Sequence changes in an antibody Fv against a DUF1659 protein

The starting design was an antibody Fv modelled against the helices and neighbouring strands and loops of a DUF1659 domain-containing protein from Bacillota.

Target sequence: MAVTATPSDSRLQMKFQTGFDENGNPVVKTKTLNGVKSAAGNQDLYDIAQGLAGLQVHNLVTIRRIDEVELTESI

Starting design: VH: EVHLVESGGGLVQPGRSLRLSCAASGFSSKFSLYHWVRQAPGKGLEWVSDIFTNLSIIGYADSVKGRFTVSRDNAKNSLYLQMNSLRGEDTAIYYCAKVQFGNKRGNYYEKDVWGQGTTVTVSS VL: DIQMTQSPILLSASVGDRVTITCRASQSIFLAVNWYQQRTNGSPRLLIYASSNLQSGVPSRFSGSGSGTDFTLTINSLQPDDEADYYCQQGDNLDIWTFGAGTRLEIK

This is the structural model for those sequences.
């Protein structure tokens, strides 16, 4: 029996440094875009995250894609 | 330069459907964020939906979620807004707008572009 | 959802004046606020993006400022062509965008 991997929509996660806490450690806030097609290219996601960073004042410090797949038995 | 032309507006009865088009022409960057924004008579701007054309990331305002659907036709360089179950409060001028991102270090806006709008009237 | 409260609703001023339009967000804005101009019978036009950056082709008499919950559009040396409706807009959730109710600027 073979297993089929069915991808769900991916997520684009962006982390922005918004300041420092009382101990001087960086404070980071996360914004996540849902509904990214699983076939989207990594370079394309990186470029869009950088473009979106230009719409605001905080430094973009991390860009991640989060993929999810469901494994089922093939017929 | 980019040009946007909306079409498909008209007079329809409540509960009916209408499909708006946004035809884009001219130079287009690889990534574009398109917005549908509406303006009821004598009122302000209301965001309706958006789409990143190459990533199929789509957002909807709560007021239209489940009733409106955004889609695209890459061959025609066109975007569509399918509006189902129309209500009186959907009466507005509908604008298509495009935000272009810069490509190199490419986090700068270069230009935002708006069409002239197409009018939808929902009346009994 | 983040509410954008824009004031004043109506502003009347003379050529040469300095005017200020404000937006207050119901929650601290993490990303940014944009400002749009719409002349009578015209389509909206972006003036300011990311709270303080002047869009290409927009006269330098326009400026934006603010952070957190309070954002301001300033027009120095008001010109007759500045008569328009002005809107603030936020996209802090990236997939939900909100406009303020608008400010009508009339030139005496």
């Amino acid at each position: 029996m073979a297993v089929t991997a069915t991808p769900s929509d991916s997520r684009l996660q962006m982390k922005f440094q918004t300041g420092f806490d009382e101990n001087g450690n960086p404070v980071v806030k996360t914004k996540t875009l849902n509904g990214v097609k699983s076939a989207a290219g990594n370079q394309d996601l990186y470029d869009i995250a950088q473009g979106l960073a230009g719409l605001q004042v905080h430094n973009l410090v991390t860009i991640r894609r989060i993929d999810e797949v469901e494994l089922t038995e093939s017929i | 330069e980019v040009h946007l032309v909306e079409s498909g507006g008209g007079l329809v009865q409540p509960g009916r459907s209408l499909r708006l088009s946004c035809a884009a022409s001219g130079f287009s960057s690889k990534f574009s964020l398109y917005h549908w924004v509406r303006q009821a008579p004598g009122k302000g701007l209301e965001w309706v939906s958006d789409i990143f054309t190459n990533l199929s990331i789509i957002g909807y305002a709560d007021s239209v979620k489940g009733r409106f659907t955004v889609s695209r036709d890459n061959a025609k360089n066109s975007l569509y807004l399918q509006m189902n179950s129309l209500r009186g409060e959907d009466t507005a001028i509908y604008y298509c707008a495009k935000v272009q991102f810069g490509n190199k270090r490419g986090n700068y806006y270069e230009k935002d572009v708006w069409g002239q709008g197409t009018t939808v009237t929902v009346s009994s | 959802d983040i509410q954008m409260t824009q004031s004043p609703i109506l502003l009347s001023a003379s050529v040469g004046d300095r005017v200020t339009i404000t937006c207050r967000a119901s929650q601290s804005i993490f990303l940014a606020v944009n400002w749009y101009q719409q002349r009578t019978n015209g389509s909206p036009r972006l003036l300011i993006y990311a709270s303080s950056n002047l869009q290409s082709g927009v006269p330098s008499r326009f400026s934006g400022s603010g952070s957190g919950t309070d954002f301001t559009l300033t027009i120095n040396s008001l010109q007759p062509d500045d008569e328009a409706d002005y809107y603030c807009q936020q996209g802090d959730n990236l997939d939900i965008w909100t406009f303020g109710a608008g400010t009508r600027l009339e030139i005496k």

All structures were computed, and each change's effect was inferred from a model's rating of the interface, with nothing measured. Numbering runs sequentially along each chain, without an antibody numbering scheme.

Heavy-chain F31, F52, L55, F101 and Y109 covered the target's helical surface from D44 to L55. Light-chain F30 lay against a patch including target K29, K31 and H58, while light-chain D92 formed a salt bridge with target K31. This design was the first template, meaning the best design so far, from which each candidate was made and against which it was judged.

1. The first candidate combined heavy-chain F52Y with light-chain D95Q. The phenylalanine had rested on target I48 and L52, while the aspartate had no steady partner. The pair was predicted to bind more tightly and became the template. The tyrosine sat against target L33 and L52, and the glutamine reached target L33 and hydrogen-bonded to the backbone of target N34, although light-chain L94 lost touch with target L33. A longer, neutral side chain may have suited this strand edge better than aspartate, but either change could have supplied the gain.

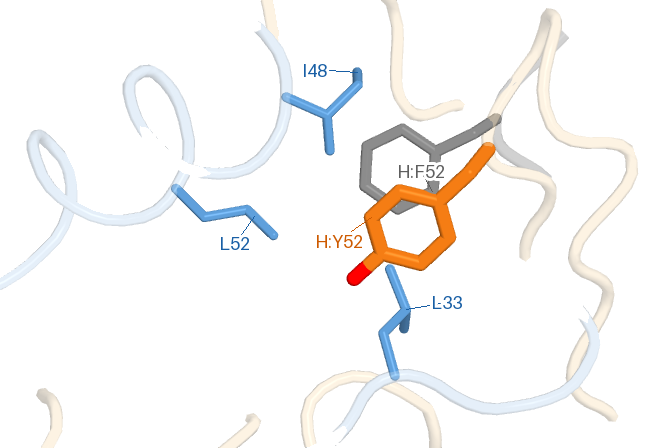
Heavy-chain F52Y, with the old side chain in gray, the new one in orange, and target L33, I48 and L52 in blue. These views use one predicted model apiece and draw its polar contacts as dashes; a bond that most other predictions lack is treated as absent in the text.

2. Heavy-chain Y52Q and light-chain L94P replaced two residues that both touched target L52. This candidate was predicted to bind more weakly and was set aside. It could not be placed reliably on the target, leaving no new contacts to interpret. Losing hydrophobic cover over target L52 was a plausible cause, as was proline's restriction of the loop backbone.

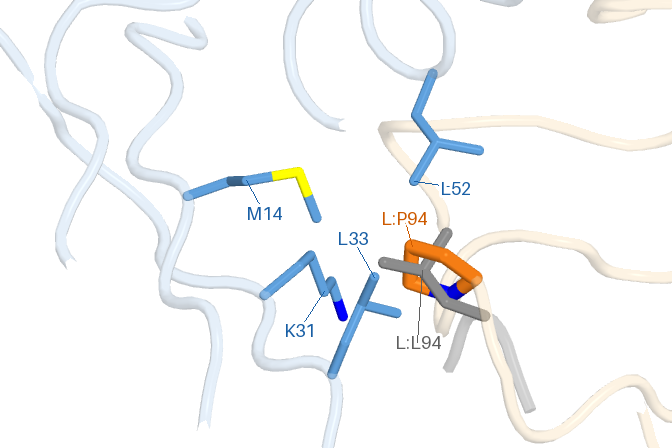
Light-chain L94P beside target M14, K31, L33 and L52.

3. Light-chain D92F stood alone, replacing an aspartate that held target K31 through a salt bridge and a backbone hydrogen bond. Predicted binding was far weaker, and the template kept its aspartate. No dependable bound arrangement emerged. The change removed this template's only salt bridge to target K31, which probably left the lysine's charge poorly compensated.

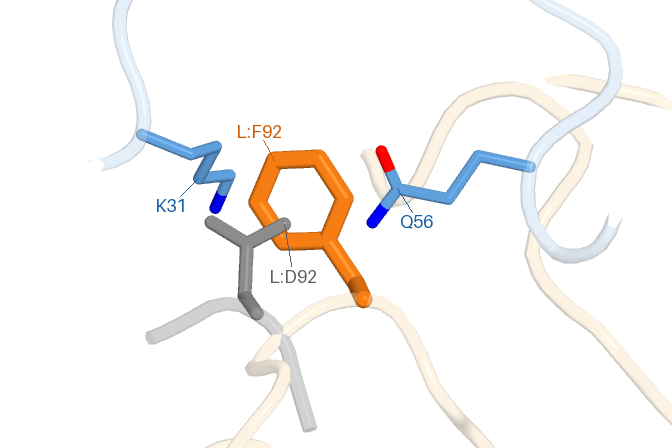
Light-chain D92F with target K31 and Q56.

4. Heavy-chain I57A shortened a side chain lying against target L33, G35 and V36. The result was predicted to bind more tightly, and the alanine was carried forward. It still touched target L33 and V36, while heavy-chain L55 gained contact with target D44 and light-chain L94 returned to target L33. Less bulk here may have let the surrounding loops settle more closely.

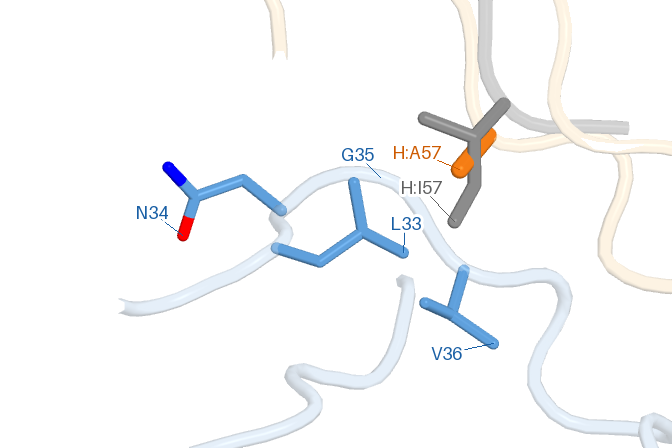
Heavy-chain I57A next to target L33, N34, G35 and V36.

5. Heavy-chain F31P was paired with light-chain F30D. The heavy-chain ring had covered target D44, D47 and I48, and the light-chain ring target F16, T18, K29, K31 and H58. This candidate was predicted to bind far more tightly and took over as the template. Proline kept the same helical partners, and aspartate hydrogen-bonded to target H58. Heavy-chain N54 gained a hydrogen bond to target D44 and light-chain A50 reached target V57, while light-chain L31 largely withdrew. An acid plausibly suited the lysine-rich patch, and proline may have steadied its loop, but their contributions could not be separated.

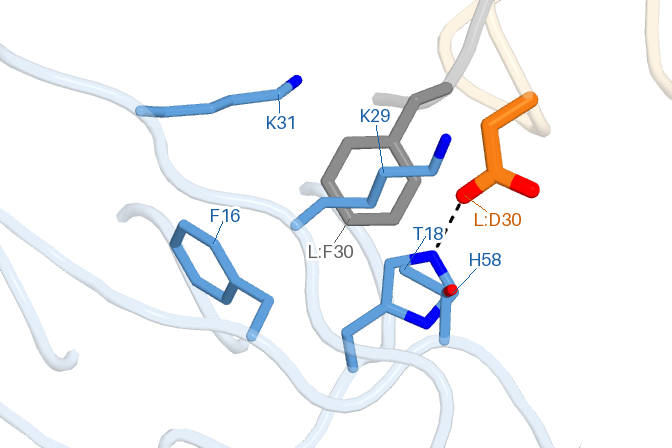
Light-chain F30D among target F16, T18, K29, K31 and H58.

6. Heavy-chain P31M and A57P came with light-chain D30N. The old proline had contacted target D44, D47 and I48, the alanine target L33 and V36, and the aspartate target H58. The combination was predicted to bind far more weakly and was dropped. Its placement was too uncertain to read. Removing one proline and adding another could have reshaped two heavy-chain loops, and the lost negative charge may also have mattered.

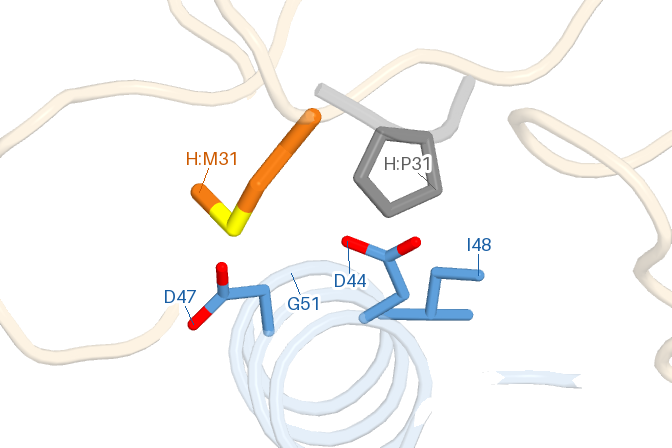
Heavy-chain P31M with target D44, D47, I48 and G51.

7. Heavy-chain S56G accompanied light-chain L31Y and A32D. The serine had leaned on target K37, the leucine only grazed target Q56 and H58, and the alanine had no consistent contact. Binding was predicted to be tighter, so all three entered the template. Glycine merely brushed target G35 and K37, tyrosine took over target V57 from light-chain A50, and the new aspartate formed a salt bridge with target K31. Light-chain D30 also paired with target K29, and light-chain Y49 met target L55. Better charge matching around the lysines was a likely contributor, though no change was tested alone.

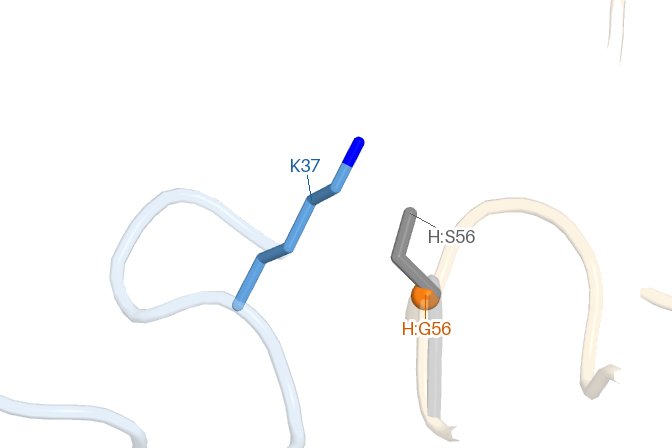
Heavy-chain S56G beside target K37.

8. The next changes were heavy-chain P31K and light-chain N53V. The proline had sat on target D44, D47 and I48, while the asparagine just reached target V57. This candidate was predicted to bind more weakly, leaving the template in place. Lysine made a salt bridge with target D47 but gave up the other helical contacts, and valine found no steady partner. The new charge pair may have been worth less than proline's compact fit.

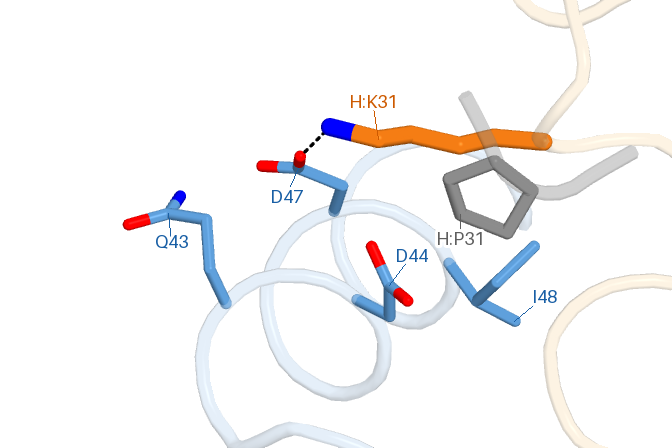
Heavy-chain P31K with target Q43, D44, D47 and I48.

9. Heavy-chain L55Y, A57L and Y109T were tried together. The leucine had nestled among target V36, D44, L45 and I48, with a backbone hydrogen bond to target K37. The alanine had touched target L33, and the tyrosine target L55. The prediction was for much weaker binding, and none was kept. Heavy-chain Y55 contacted only target D44, heavy-chain L57 touched target L33 and V36, and threonine made no lasting contact. Despite some new contacts elsewhere, heavy-chain N54 lost target D44 and heavy-chain Y52 lost target L52, suggesting that added bulk had unseated CDR-H2.

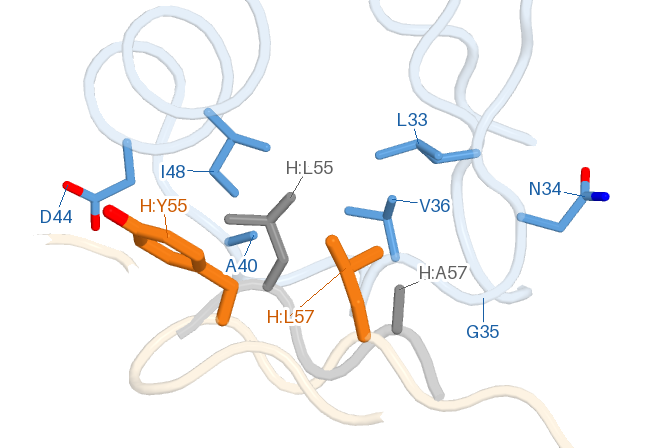
Heavy-chain L55Y and A57L with target residues including L33, V36, D44 and I48.

10. Heavy-chain Y109L exchanged the ring resting on target L55 for a smaller aliphatic group. It was predicted to bind about as tightly as the template, which was retained. The leucine had no steady contact with the target, so the tyrosine's contact probably contributed little.

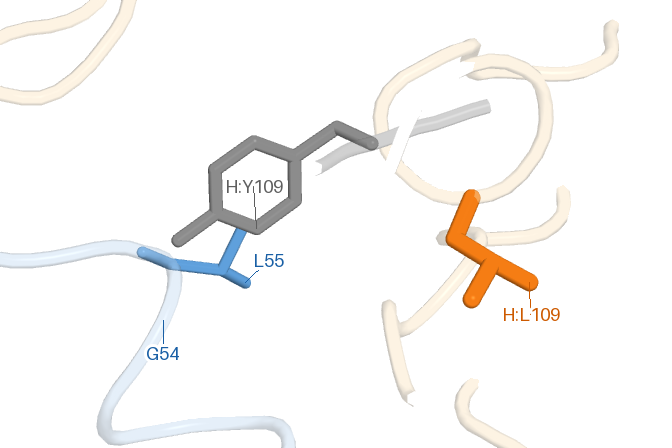
Heavy-chain Y109L near target G54 and L55.

11. Heavy-chain Y108I was combined with light-chain D30S. The tyrosine had skimmed target G54, while the aspartate had a salt bridge to target K29 and a hydrogen bond to target H58. Predicted binding was essentially unchanged, and neither was adopted. Isoleucine had no regular partner, but serine touched target K29 and hydrogen-bonded to target K31. Light-chain D32 lost its salt bridge, and light-chain Y31 moved from target V57 to target L55 and Q56, hydrogen-bonding to the backbone of target L52. These new interactions may have offset the lost charge pairs.

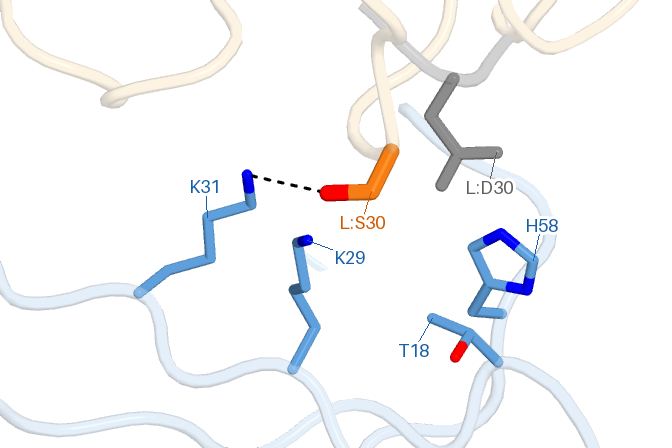
Light-chain D30S among target T18, K29, K31 and H58.

12. Heavy-chain L55V trimmed the leucine seated among target V36, D44, L45 and I48. The candidate was predicted to bind about equally well, so leucine stayed. Valine preserved the backbone hydrogen bond to target K37 and most of the packing, trading target V36 for A40. The site apparently accommodated a smaller branched hydrophobic residue.

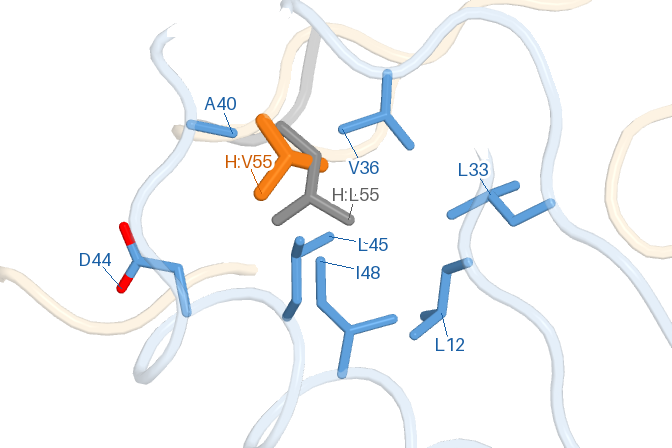
Heavy-chain L55V with target residues including V36, A40, D44, L45 and I48.

13. Heavy-chain F101L and Y109L replaced two CDR-H3 rings. The phenylalanine had spanned target I48, G51, L52 and L55, and the tyrosine had touched target L55. There was little difference in predicted binding, and the template stood. Heavy-chain L101 kept only target G51, and heavy-chain L109 had no stable contact. Heavy-chain G102, however, gained a backbone-to-backbone hydrogen bond with target G51, which perhaps compensated for the reduced packing.

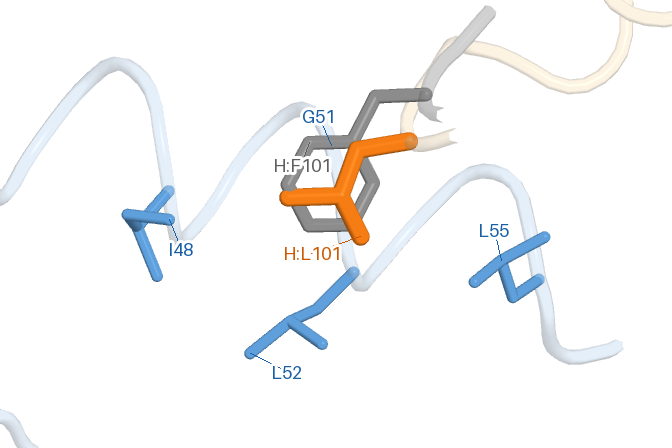
Heavy-chain F101L beside target I48, G51, L52 and L55.

14. Heavy-chain L55S came with light-chain A50V and L94M. The heavy-chain leucine had contacted target V36, D44, L45 and I48, the alanine target Q56, and the light-chain leucine target K31, L33 and L52. This candidate was predicted to bind far more weakly and was discarded. Serine retained only the backbone hydrogen bond to target K37. Valine added target L55, which light-chain Y49 lost, and methionine added target M14 and T32. Emptying the hydrophobic site around target L45 and I48 seemed the likeliest cause, although the light-chain changes could have contributed.

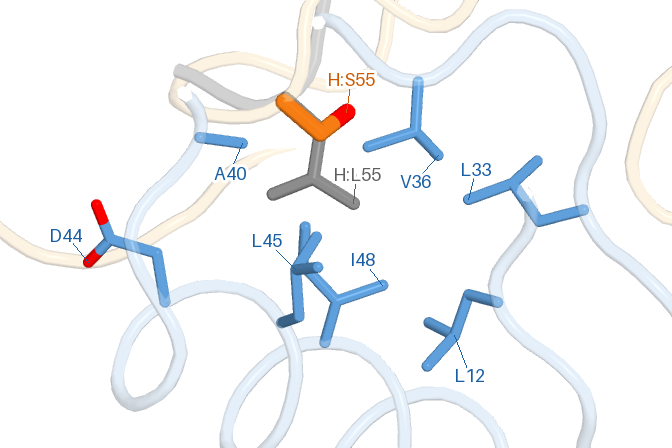
Heavy-chain L55S with target residues including V36, D44, L45 and I48.

15. Heavy-chain Y109Q put a flexible polar side chain in place of the ring touching target L55. Binding was predicted to stay about level, and the template was unchanged. Like leucine before it, glutamine made no persistent contact, supporting the inference that this position was peripheral.

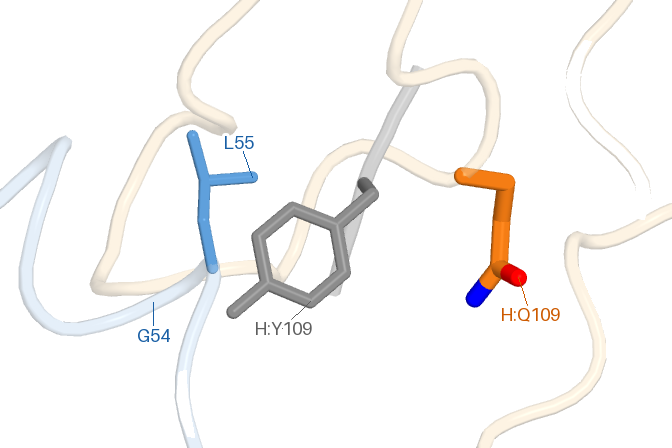
Heavy-chain Y109Q near target G54 and L55.

16. Heavy-chain L55I joined light-chain Y31W and D92Y. The leucine had occupied the site around target V36, L45 and I48, the tyrosine had touched target V57, and the aspartate had paired with target K31. The candidate was predicted to bind about as tightly as the template and did not replace it. Isoleucine kept leucine's contacts and added target A40, while tryptophan touched target V57 and H58, and light-chain D30 lost its hydrogen bond to that histidine. Light-chain Y92 lay against target K31 and kept the backbone hydrogen bond. A ring may have been tolerated here, unlike in candidate 3, because light-chain D32 now offered that lysine another acid, though the different ring and accompanying changes left this uncertain.

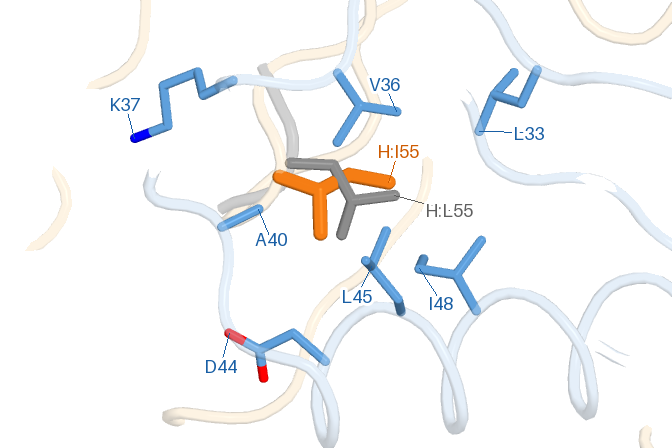
Heavy-chain L55I with target residues including V36, K37, A40, L45 and I48.

The best design overall was candidate 7, predicted to bind far more tightly than the start, with a confidently modelled interface. It carried heavy-chain F31P, F52Y, S56G and I57A, together with light-chain F30D, L31Y, A32D and D95Q.

Final design: VH: EVHLVESGGGLVQPGRSLRLSCAASGFSSKPSLYHWVRQAPGKGLEWVSDIYTNLGAIGYADSVKGRFTVSRDNAKNSLYLQMNSLRGEDTAIYYCAKVQFGNKRGNYYEKDVWGQGTTVTVSS VL: DIQMTQSPILLSASVGDRVTITCRASQSIDYDVNWYQQRTNGSPRLLIYASSNLQSGVPSRFSGSGSGTDFTLTINSLQPDDEADYYCQQGDNLQIWTFGAGTRLEIK

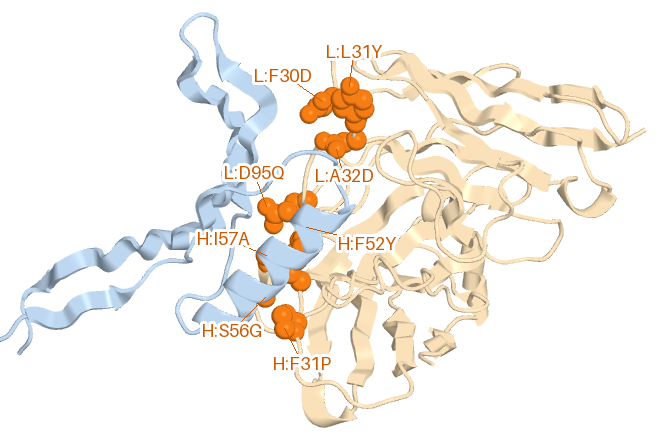
The whole final complex, with the target in pale blue, the binder in pale orange, and side chains that differ from the start as orange spheres.

On the target's helical surface, the predictions favored a branched aliphatic residue at heavy-chain 55, where leucine, valine or isoleucine could sit against target L45 and I48. Around it, they favored a small alanine at heavy-chain 57, and the best design had an aromatic ring at heavy-chain 52, a compact proline at heavy-chain 31 and a hydrogen bond from heavy-chain N54 to target D44. Heavy-chain 101 accepted phenylalanine or leucine, and heavy-chain 109 was permissive.

Near target K29, K31 and H58, the predictions favored acids at light-chain 30, 32 and 92, with some room for substitution once all three were present. Light-chain L94 supplied hydrophobic contact with target L33 and L52, and light-chain Q95 a hydrogen bond to the backbone of target N34.

The clearest thing the predictions disfavored was replacing the only acid paired with target K31 by phenylalanine. On the less direct evidence of combined changes, they also argued against tyrosine or serine at heavy-chain 55, glutamine at heavy-chain 52, long side chains at heavy-chain 31, and proline at heavy-chain 57 or light-chain 94.